Reading a nanobody interface with an OmpA family protein

The target is an OmpA family protein from Rhodobacterales.

Target sequence: MRLTDDGIDRGTRFAGADIDAVAAIGSSLRFVLDGAVLFAVDSTDLRPEAQEALNASAQDIAAADLSRFRVVGHTDSTGRDDYNLTLSQGRALSVRDYLAAQPALSGVAIVAEGRGEAEPIADNETEEGRTRNRRVEIIGN

Starting nanobody, numbered sequentially along its chain: QVQLQESGGGLVQAGGSLRLSCAVSGIDSSKVFMYWYRQAPGKQRELVAIIFNSGITDYADSAKGRFTISRDNTKNTVYLQMDNLKPEDTAVYYCNALGRYGDYWGQGTQVTVSS

Predicted starting complex, target first:
């Protein structure tokens, strides 16, 4: 939970420590939240159902003991790209504001940014790929 | 038949205040992204402020701390309160509504700040 586990090489702590989260181990933190869990269609308001996922994320981030991290919003390629850029920016701001209010992240700097449809991780020509692209990433370092 | 109509521009002394209004018809301003942009003579149009459909706001660095965007849903109207105006704020100010499939602009209102 804390990063007091010091680099026993078990793959990644220093090698290896994929704390958990894993991501907690002295290296970049990265994980992905499903946009449909967080937001209704075309909305930058967090759904009430988003709270459980974001509360868990706040604990994982706190375990990584970071001084700052980024919240990056993404869309699929449907609709106007300027709209998607704005949507992703607003979504990132909403997530940042929620996380910044969590006591576990007191004093941690959070940068919110949107990428719209510019950085797909899956095929926008399939619904499965579009679902994967509609996401928020949390990135340390 | 989406229409955006700005008002409230004019001449003001440096240090003064103005409130711009953007009356929106044909679309619900709370369901789209609403912006203010401005364009000074000889310059490119630049972002000033946005209010997201959630009500969250963001500002260009030049506007932070001096300008406030807001929305009155009962009047379907978006405002830009501009305080501590500077000659550099002289521009035509445009209201913009951005939806998933449409991008709508007002005609602009002139703001002139004298020193």
């Amino acid at each position: 939970m804390r990063l007091t586990d010091d680099g026993i090489d078990r793959g990644t702590r220093f090698a290896g420590a994929d704390i958990d989260a894993v991501a907690a181990i002295g290296s970049s933190l990265r994980f992905v939240l499903d946009g449909a869990v967080l937001f209704a269609v075309d909305s930058t308001d967090l759904r009430p159902e988003a709270q459980e996922a974001l509360n868990a994320s706040a604990q994982d981030i706190a375990a990584a003991d970071l001084s700052r991290f980024r919240v990056v919003g993404h869309t699929d390629s449907t609709g106007r790209d300027d709209y998607n850029l704005t949507l992703s920016q607003g979504r990132a701001l909403s997530v940042r504001d929620y996380l910044a209010a969590q006591p576990a992240l007191s004093g941690v700097a959070i940068v919110a940014e949107g990428r719209g449809e510019a950085e797909p991780i899956a095929d926008n020509e399939t619904e499965e790929g579009r679902t994967r692209n509609r996401r928020v990433e949390i990135i340390g370092n | 038949q989406v229409q955006l109509q700005e008002s409230g521009g004019g001449l003001v002394q440096a240090g003064g205040s103005l409130r711009l209004s953007c009356a929106v018809s044909g679309i619900d301003s709370s369901k789209v992204f609403m912006y203010w942009y401005r364009q000074a003579p000889g310059k490119q149009r630049e972002l000033v402020a946005i209010i997201f459909n959630s009500g969250i706001t963001d500002y260009a660095d030049s506007a932070k701390g001096r300008f406030t965007i807001s929305r009155d849903n009962t009047k379907n109207t978006v405002y830009l309160q501009m305080d501590n105006l500077k000659p550099e704020d002289t521009a035509v100010y445009y209201c913009n509504a951005l939806g998933r499939y449409g991008d709508y602009w007002g005609q602009g209102t002139q703001v002139t700040v004298s020193s």

Nothing here is measured: every structure and every effect on binding is a prediction.

What does F to M at position 33, in the binder's CDR1, do to binding? Result: it greatly weakens predicted binding. F33 rests against the target's loop residue T44 and helix residues Y83, T86 and L87. Methionine keeps the helix contacts but loses T44, suggesting that a broad ring spans this site better than a flexible chain.

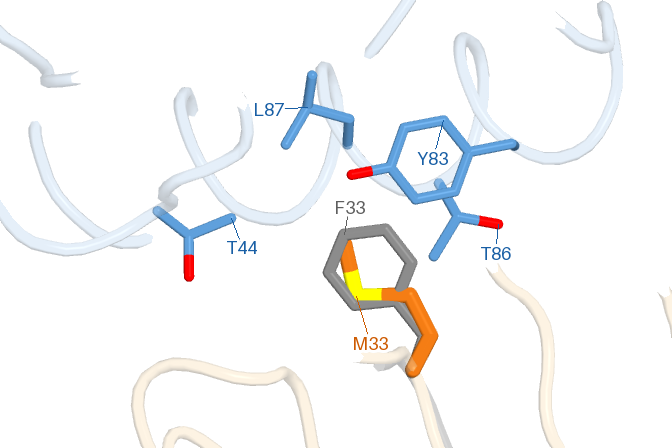
F to M at position 33 near T44, Y83, T86 and L87, with the old side chain gray, the new one orange and target residues blue. Only one of the repeated predictions is pictured each time, with dashes for its possible hydrogen bonds; the text goes by what most predictions agree on, which may be fewer bonds.

If you try S to L at position 54 in CDR2 and L to V at position 98 in CDR3, what would you anticipate? Result: a steep predicted decline, with no reliable placement on the target. In the baseline, the best design so far, S54 hydrogen-bonds to target T44, and L98 lies against target D82 and Y83. Losing the hydroxyl or shortening the leucine could be responsible.

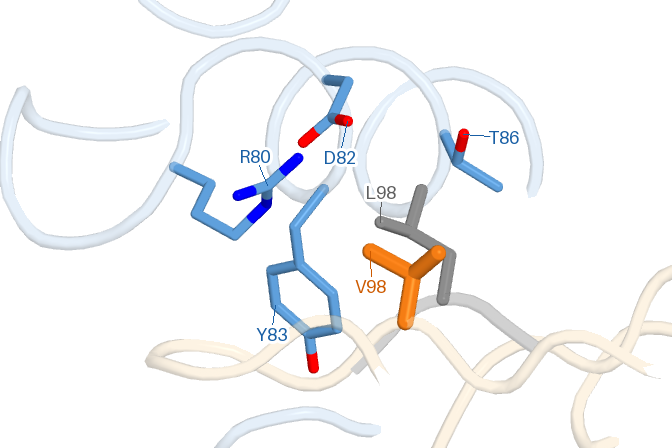
L to V at position 98, with target R80, D82, Y83 and T86.

Is the mutant with N to Y at position 53 and Y to K at position 101 a weaker or stronger partner? Result: much weaker, the prediction says, and its binding mode is uncertain. N53 hydrogen-bonds to the target loop at D42 and T44, where a bulky ring may not fit. Lysine, meanwhile, removes the ring that covers target G79. The two effects cannot be separated.

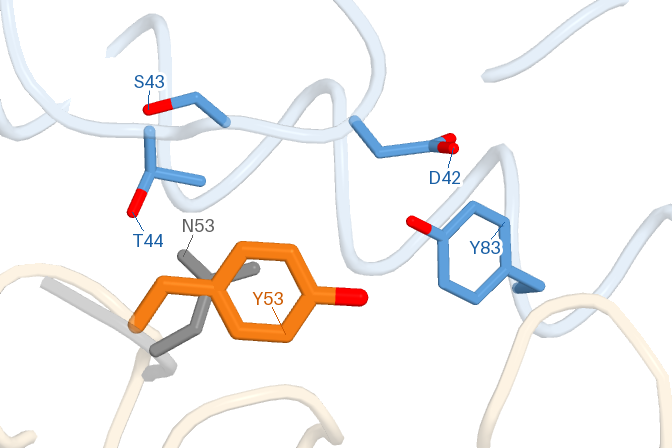
N to Y at position 53, overlaid on the baseline pose, with target D42, S43, T44 and Y83.

Does L to A at position 98 weaken the interaction? Result: yes, the modelled interaction weakens. Alanine gives up leucine's contacts with target D82 and Y83 and only grazes R80, so side-chain reach seems to matter. Elsewhere, binder S54 loses its backbone hydrogen bond to target T44, although binder Y35 and D58 gain contacts with the helix.

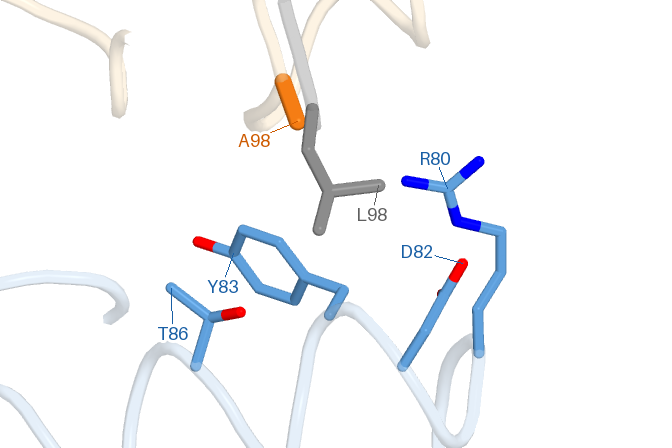
L to A at position 98, with target R80, D82, Y83 and T86.

Does F to S at position 33 make a better or a worse binder? Result: a far worse one in the prediction, with no dependable bound arrangement. A small polar serine probably cannot cover the surface that phenylalanine occupies between target T44, Y83, T86 and L87.

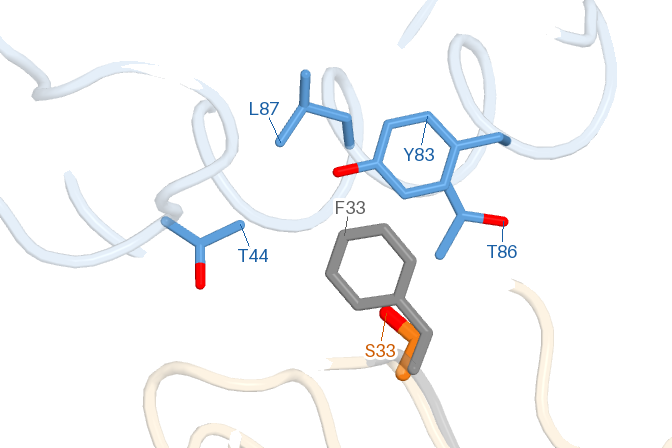
F to S at position 33, overlaid on the baseline pose, with target T44, Y83, T86 and L87.

What does G to D at position 102, in CDR3, do to binding? Result: it strengthens predicted binding, and this mutant becomes the baseline. Both residues only brush target R80, so the contacts do not explain the gain. A negative charge near that arginine may help.

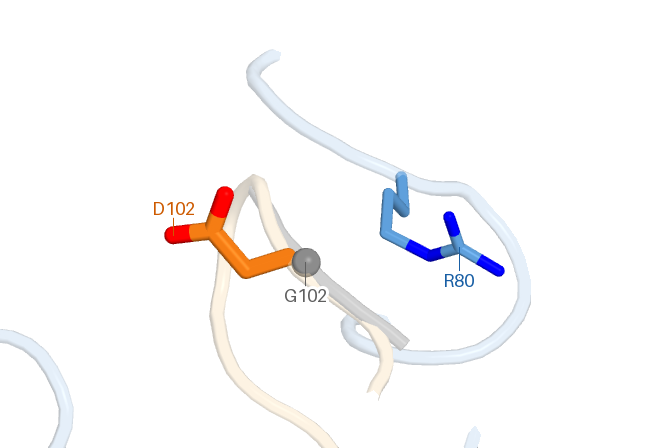
G to D at position 102, with target R80.

What would you expect from Y to D at position 35, F to R at position 52 and L to I at position 98? Result: a large predicted decline, leaving the complex poorly defined. In the baseline, Y35 hydrogen-bonds to target T86, F52 lies along the helix at T86, Q89, G90 and L93, and L98 meets D82 and Y83. Placing charges where rings sat may be costly, but no single mutation can be blamed.

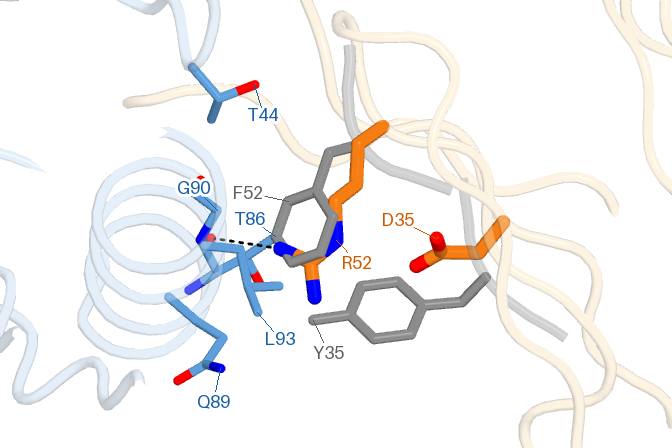
F to R at position 52 and Y to D at position 35, with target T44, T86, Q89, G90 and L93.

Is the mutant with F to V at position 52, S to I at position 54 and I to Y at position 56 a weaker or stronger partner? Result: much weaker, as computed. Y56 keeps contact with target L93 and S94 and adds a hydrogen bond to D97. However, V52 loses most of the ring's helix contact, I54 loses the hydrogen bonding to target T44, and binder F33 also leaves T44. These losses seem to outweigh the new bond.

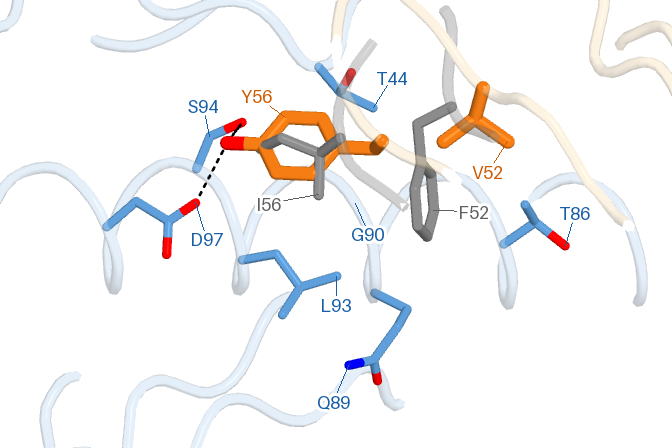
I to Y at position 56 and F to V at position 52, with target T44, T86, Q89, G90, L93, S94 and D97.

Does D to S at position 103, in CDR3, weaken the interaction? Result: yes, sharply in the prediction, which finds no convincing pose. D103 forms a salt bridge with target R80 while sitting near the like-charged D82. Serine removes both attraction and repulsion, so the salt bridge apparently matters more.

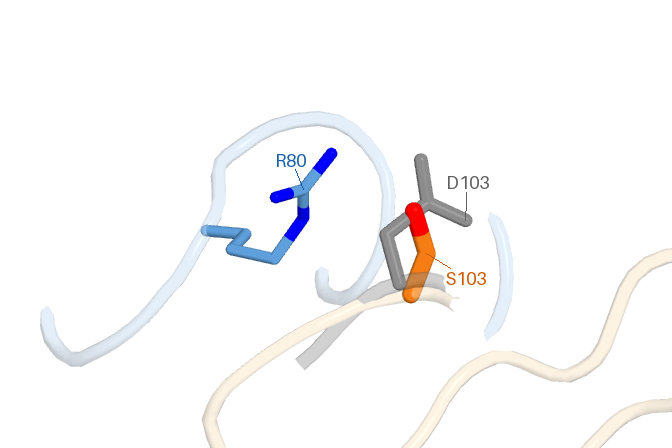
D to S at position 103, overlaid on the baseline pose, with target R80.

Does F to L at position 52 make a better or a worse binder? Result: a worse one, by prediction. Leucine retains target G90 but loses T86, Q89 and L93. The smaller side chain covers less of the helix, which plausibly accounts for the drop.

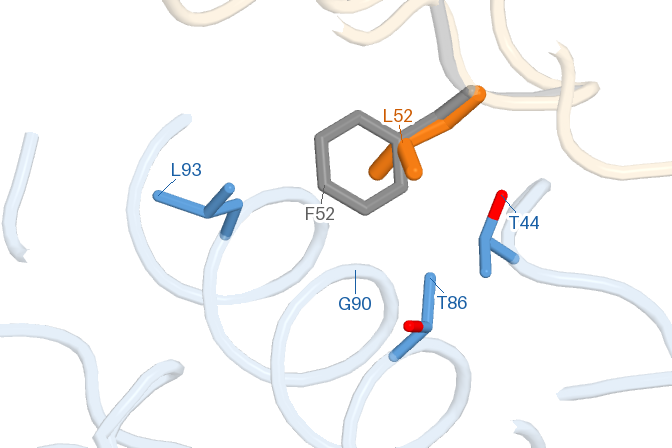
F to L at position 52, with the baseline overlaid on the mutant's pose, near target T44, T86, G90 and L93.

What does F to L at position 52 do when paired with N to D at position 53? Result: the pair strengthens predicted binding and is carried forward. N53 hydrogen-bonded to target D42 and T44, whereas D53 bonds to S43 and T44 and nestles against both. L52 now touches target F14 instead of the helix. Since leucine alone hurts, aspartate appears to supply the gain, at least in this pairing, perhaps because its carboxylate accepts hydrogen bonds well from the loop.

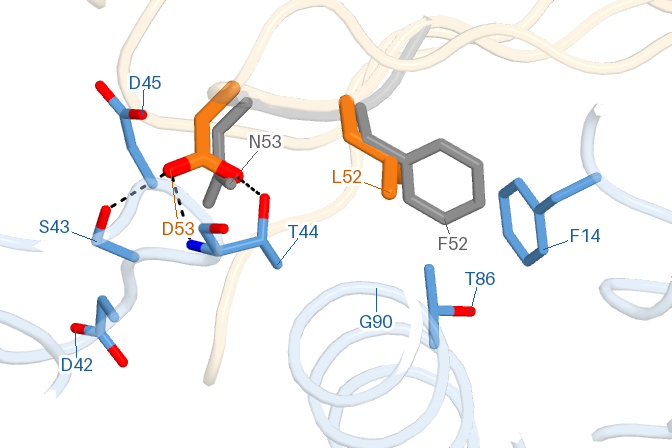
N to D at position 53 and F to L at position 52, with the baseline overlaid on the mutant's pose, near target F14, D42, S43, T44, D45, T86 and G90.

If you try Y to G at position 59, in CDR2, what would you anticipate? Result: essentially no predicted change, so the baseline stays. Neither residue makes lasting contact with the target. Binder Y37 loses a hydrogen bond to the backbone of target D9, apparently at little cost.

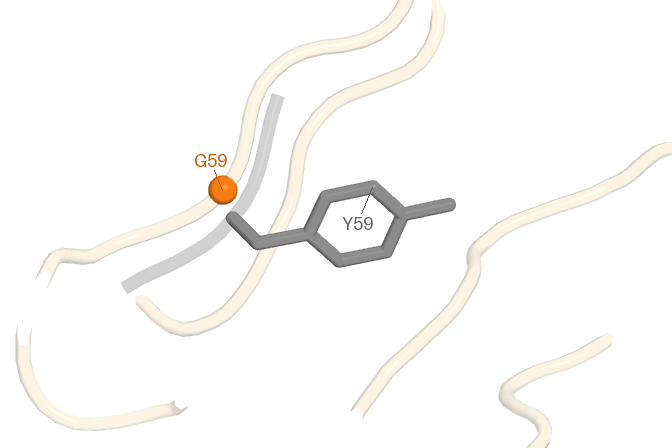
Y to G at position 59, with no target residue close enough to draw.

Is the mutant with S to I at position 29 and G to T at position 99 a weaker or stronger partner? Result: apparently neither in the prediction, and it is not kept. Position 29, in CDR1, has no persistent target contact, and position 99 only skims target R80 and Y83 with either residue. Binder D58 gains a hydrogen bond to the backbone of target A15 without evident benefit.

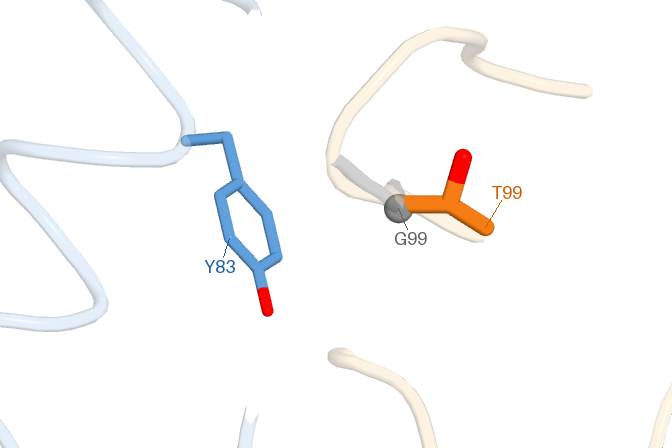
G to T at position 99, with target Y83.

Do D to T at position 28, D to V at position 58 and G to T at position 99 together weaken the interaction? Result: no, the modelled interaction tightens, giving a new baseline. Position 28 stays off the interface and position 99 stays marginal. D58 hydrogen-bonded to the backbone of target R13 and F14, whereas V58 lightly touches L93. The pose shifts: other binder contacts with target D9, R10 and F14 disappear, L52 settles against T44 and G90, and I56 regains S94. This reseating may explain the gain, though no mutation earns sole credit.

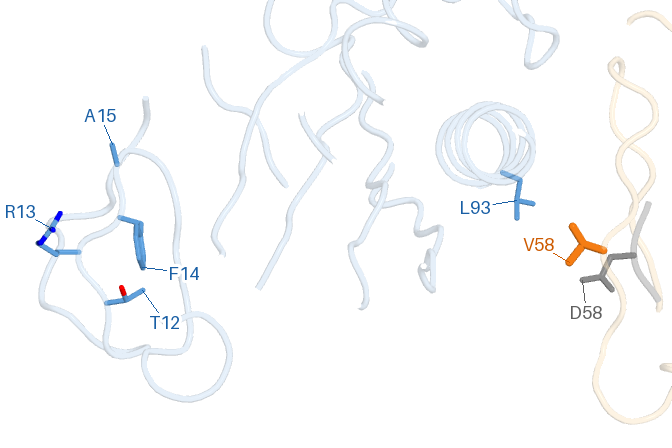
D to V at position 58, with target T12, R13, F14, A15 and L93.

Do D to T at position 53 and Y to F at position 101 make a better or a worse binder? Result: a far worse one, as modelled. F101 still covers target G79, but T53 loses the hydrogen bonds to S43 and T44, and neighbouring binder residues L52 and S54 lose packing against that loop. Position 53 is the likelier cause, although it is not changed alone.

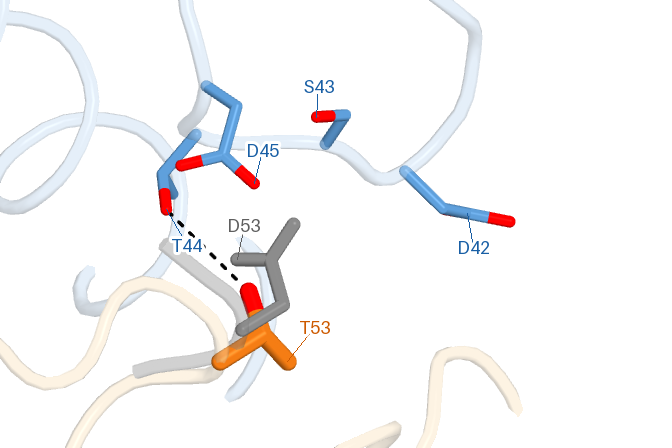
D to T at position 53, with target D42, S43, T44 and D45.

What do S to T at position 54 and R to M at position 100 do to binding? Result: they weaken predicted binding. T54 preserves serine's contacts with target T44 and D45. M100 keeps the backbone hydrogen bond to target R80 and the contact with Y83, but loses arginine's salt bridge to D42 and hydrogen bonds to T78. The missing charged group is the probable cost.

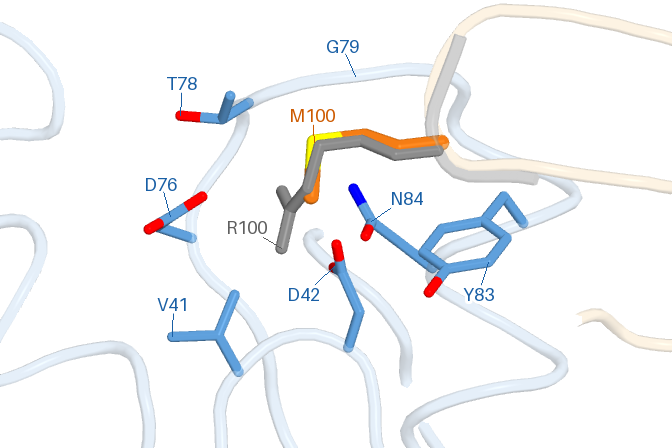
R to M at position 100, with target V41, D42, D76, T78, G79, Y83 and N84.

What would you expect from F to L at position 33, D to S at position 53 and R to N at position 100? Result: a severe predicted decline, with no trustworthy pose. The mutant gives up the ring against target Y83, the carboxylate at S43 and T44, and the charge paired with D42. Any of these losses could contribute.

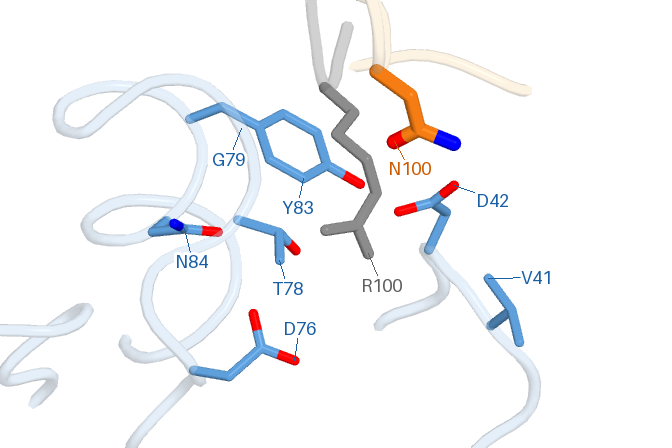
R to N at position 100, overlaid on the baseline pose, with target V41, D42, D76, T78, G79, Y83 and N84.

The best design overall carries D to T at position 28, F to L at position 52, N to D at position 53, D to V at position 58, G to T at position 99 and G to D at position 102. Its interface is modelled with confidence, and it is predicted to bind far better than the starting nanobody.

Final sequence: QVQLQESGGGLVQAGGSLRLSCAVSGITSSKVFMYWYRQAPGKQRELVAIILDSGITVYADSAKGRFTISRDNTKNTVYLQMDNLKPEDTAVYYCNALTRYDDYWGQGTQVTVSS

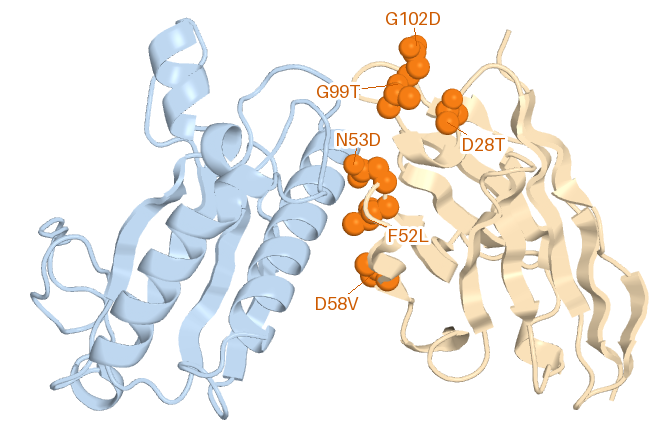
The whole final complex, with the target pale blue, the binder pale orange and side chains that differ from the start as orange spheres.

For this target, the predictions favor a binder that covers the helix from D82 to S94 while gripping the adjacent loops with polar groups. Against the helix, they favor phenylalanine at binder position 33 and leucine at 98, with Y35 and I56 completing the contact. Leucine at 52 is favored only in designs that also carry aspartate at 53.

At the target's D42 to D45 loop, the preferred designs place that aspartate beside a small hydroxyl side chain at 54. In CDR3, they pair binder R100 with target D42 and binder D103 with target R80, lay a ring at 101 over G79, and carry aspartate at 102. The evidence for positions 35, 54, 56, 100 and 101 is less direct, since none is changed alone.

The predictions argue against replacing the ring at 33, shortening 98 or removing the charge at 103 and, more tentatively, against bulky residues at 53 and 54 or losing the charges at 53 and 100. Extra hydrogen bonds at the edge of the interface do not appear to compensate for disturbing these central contacts.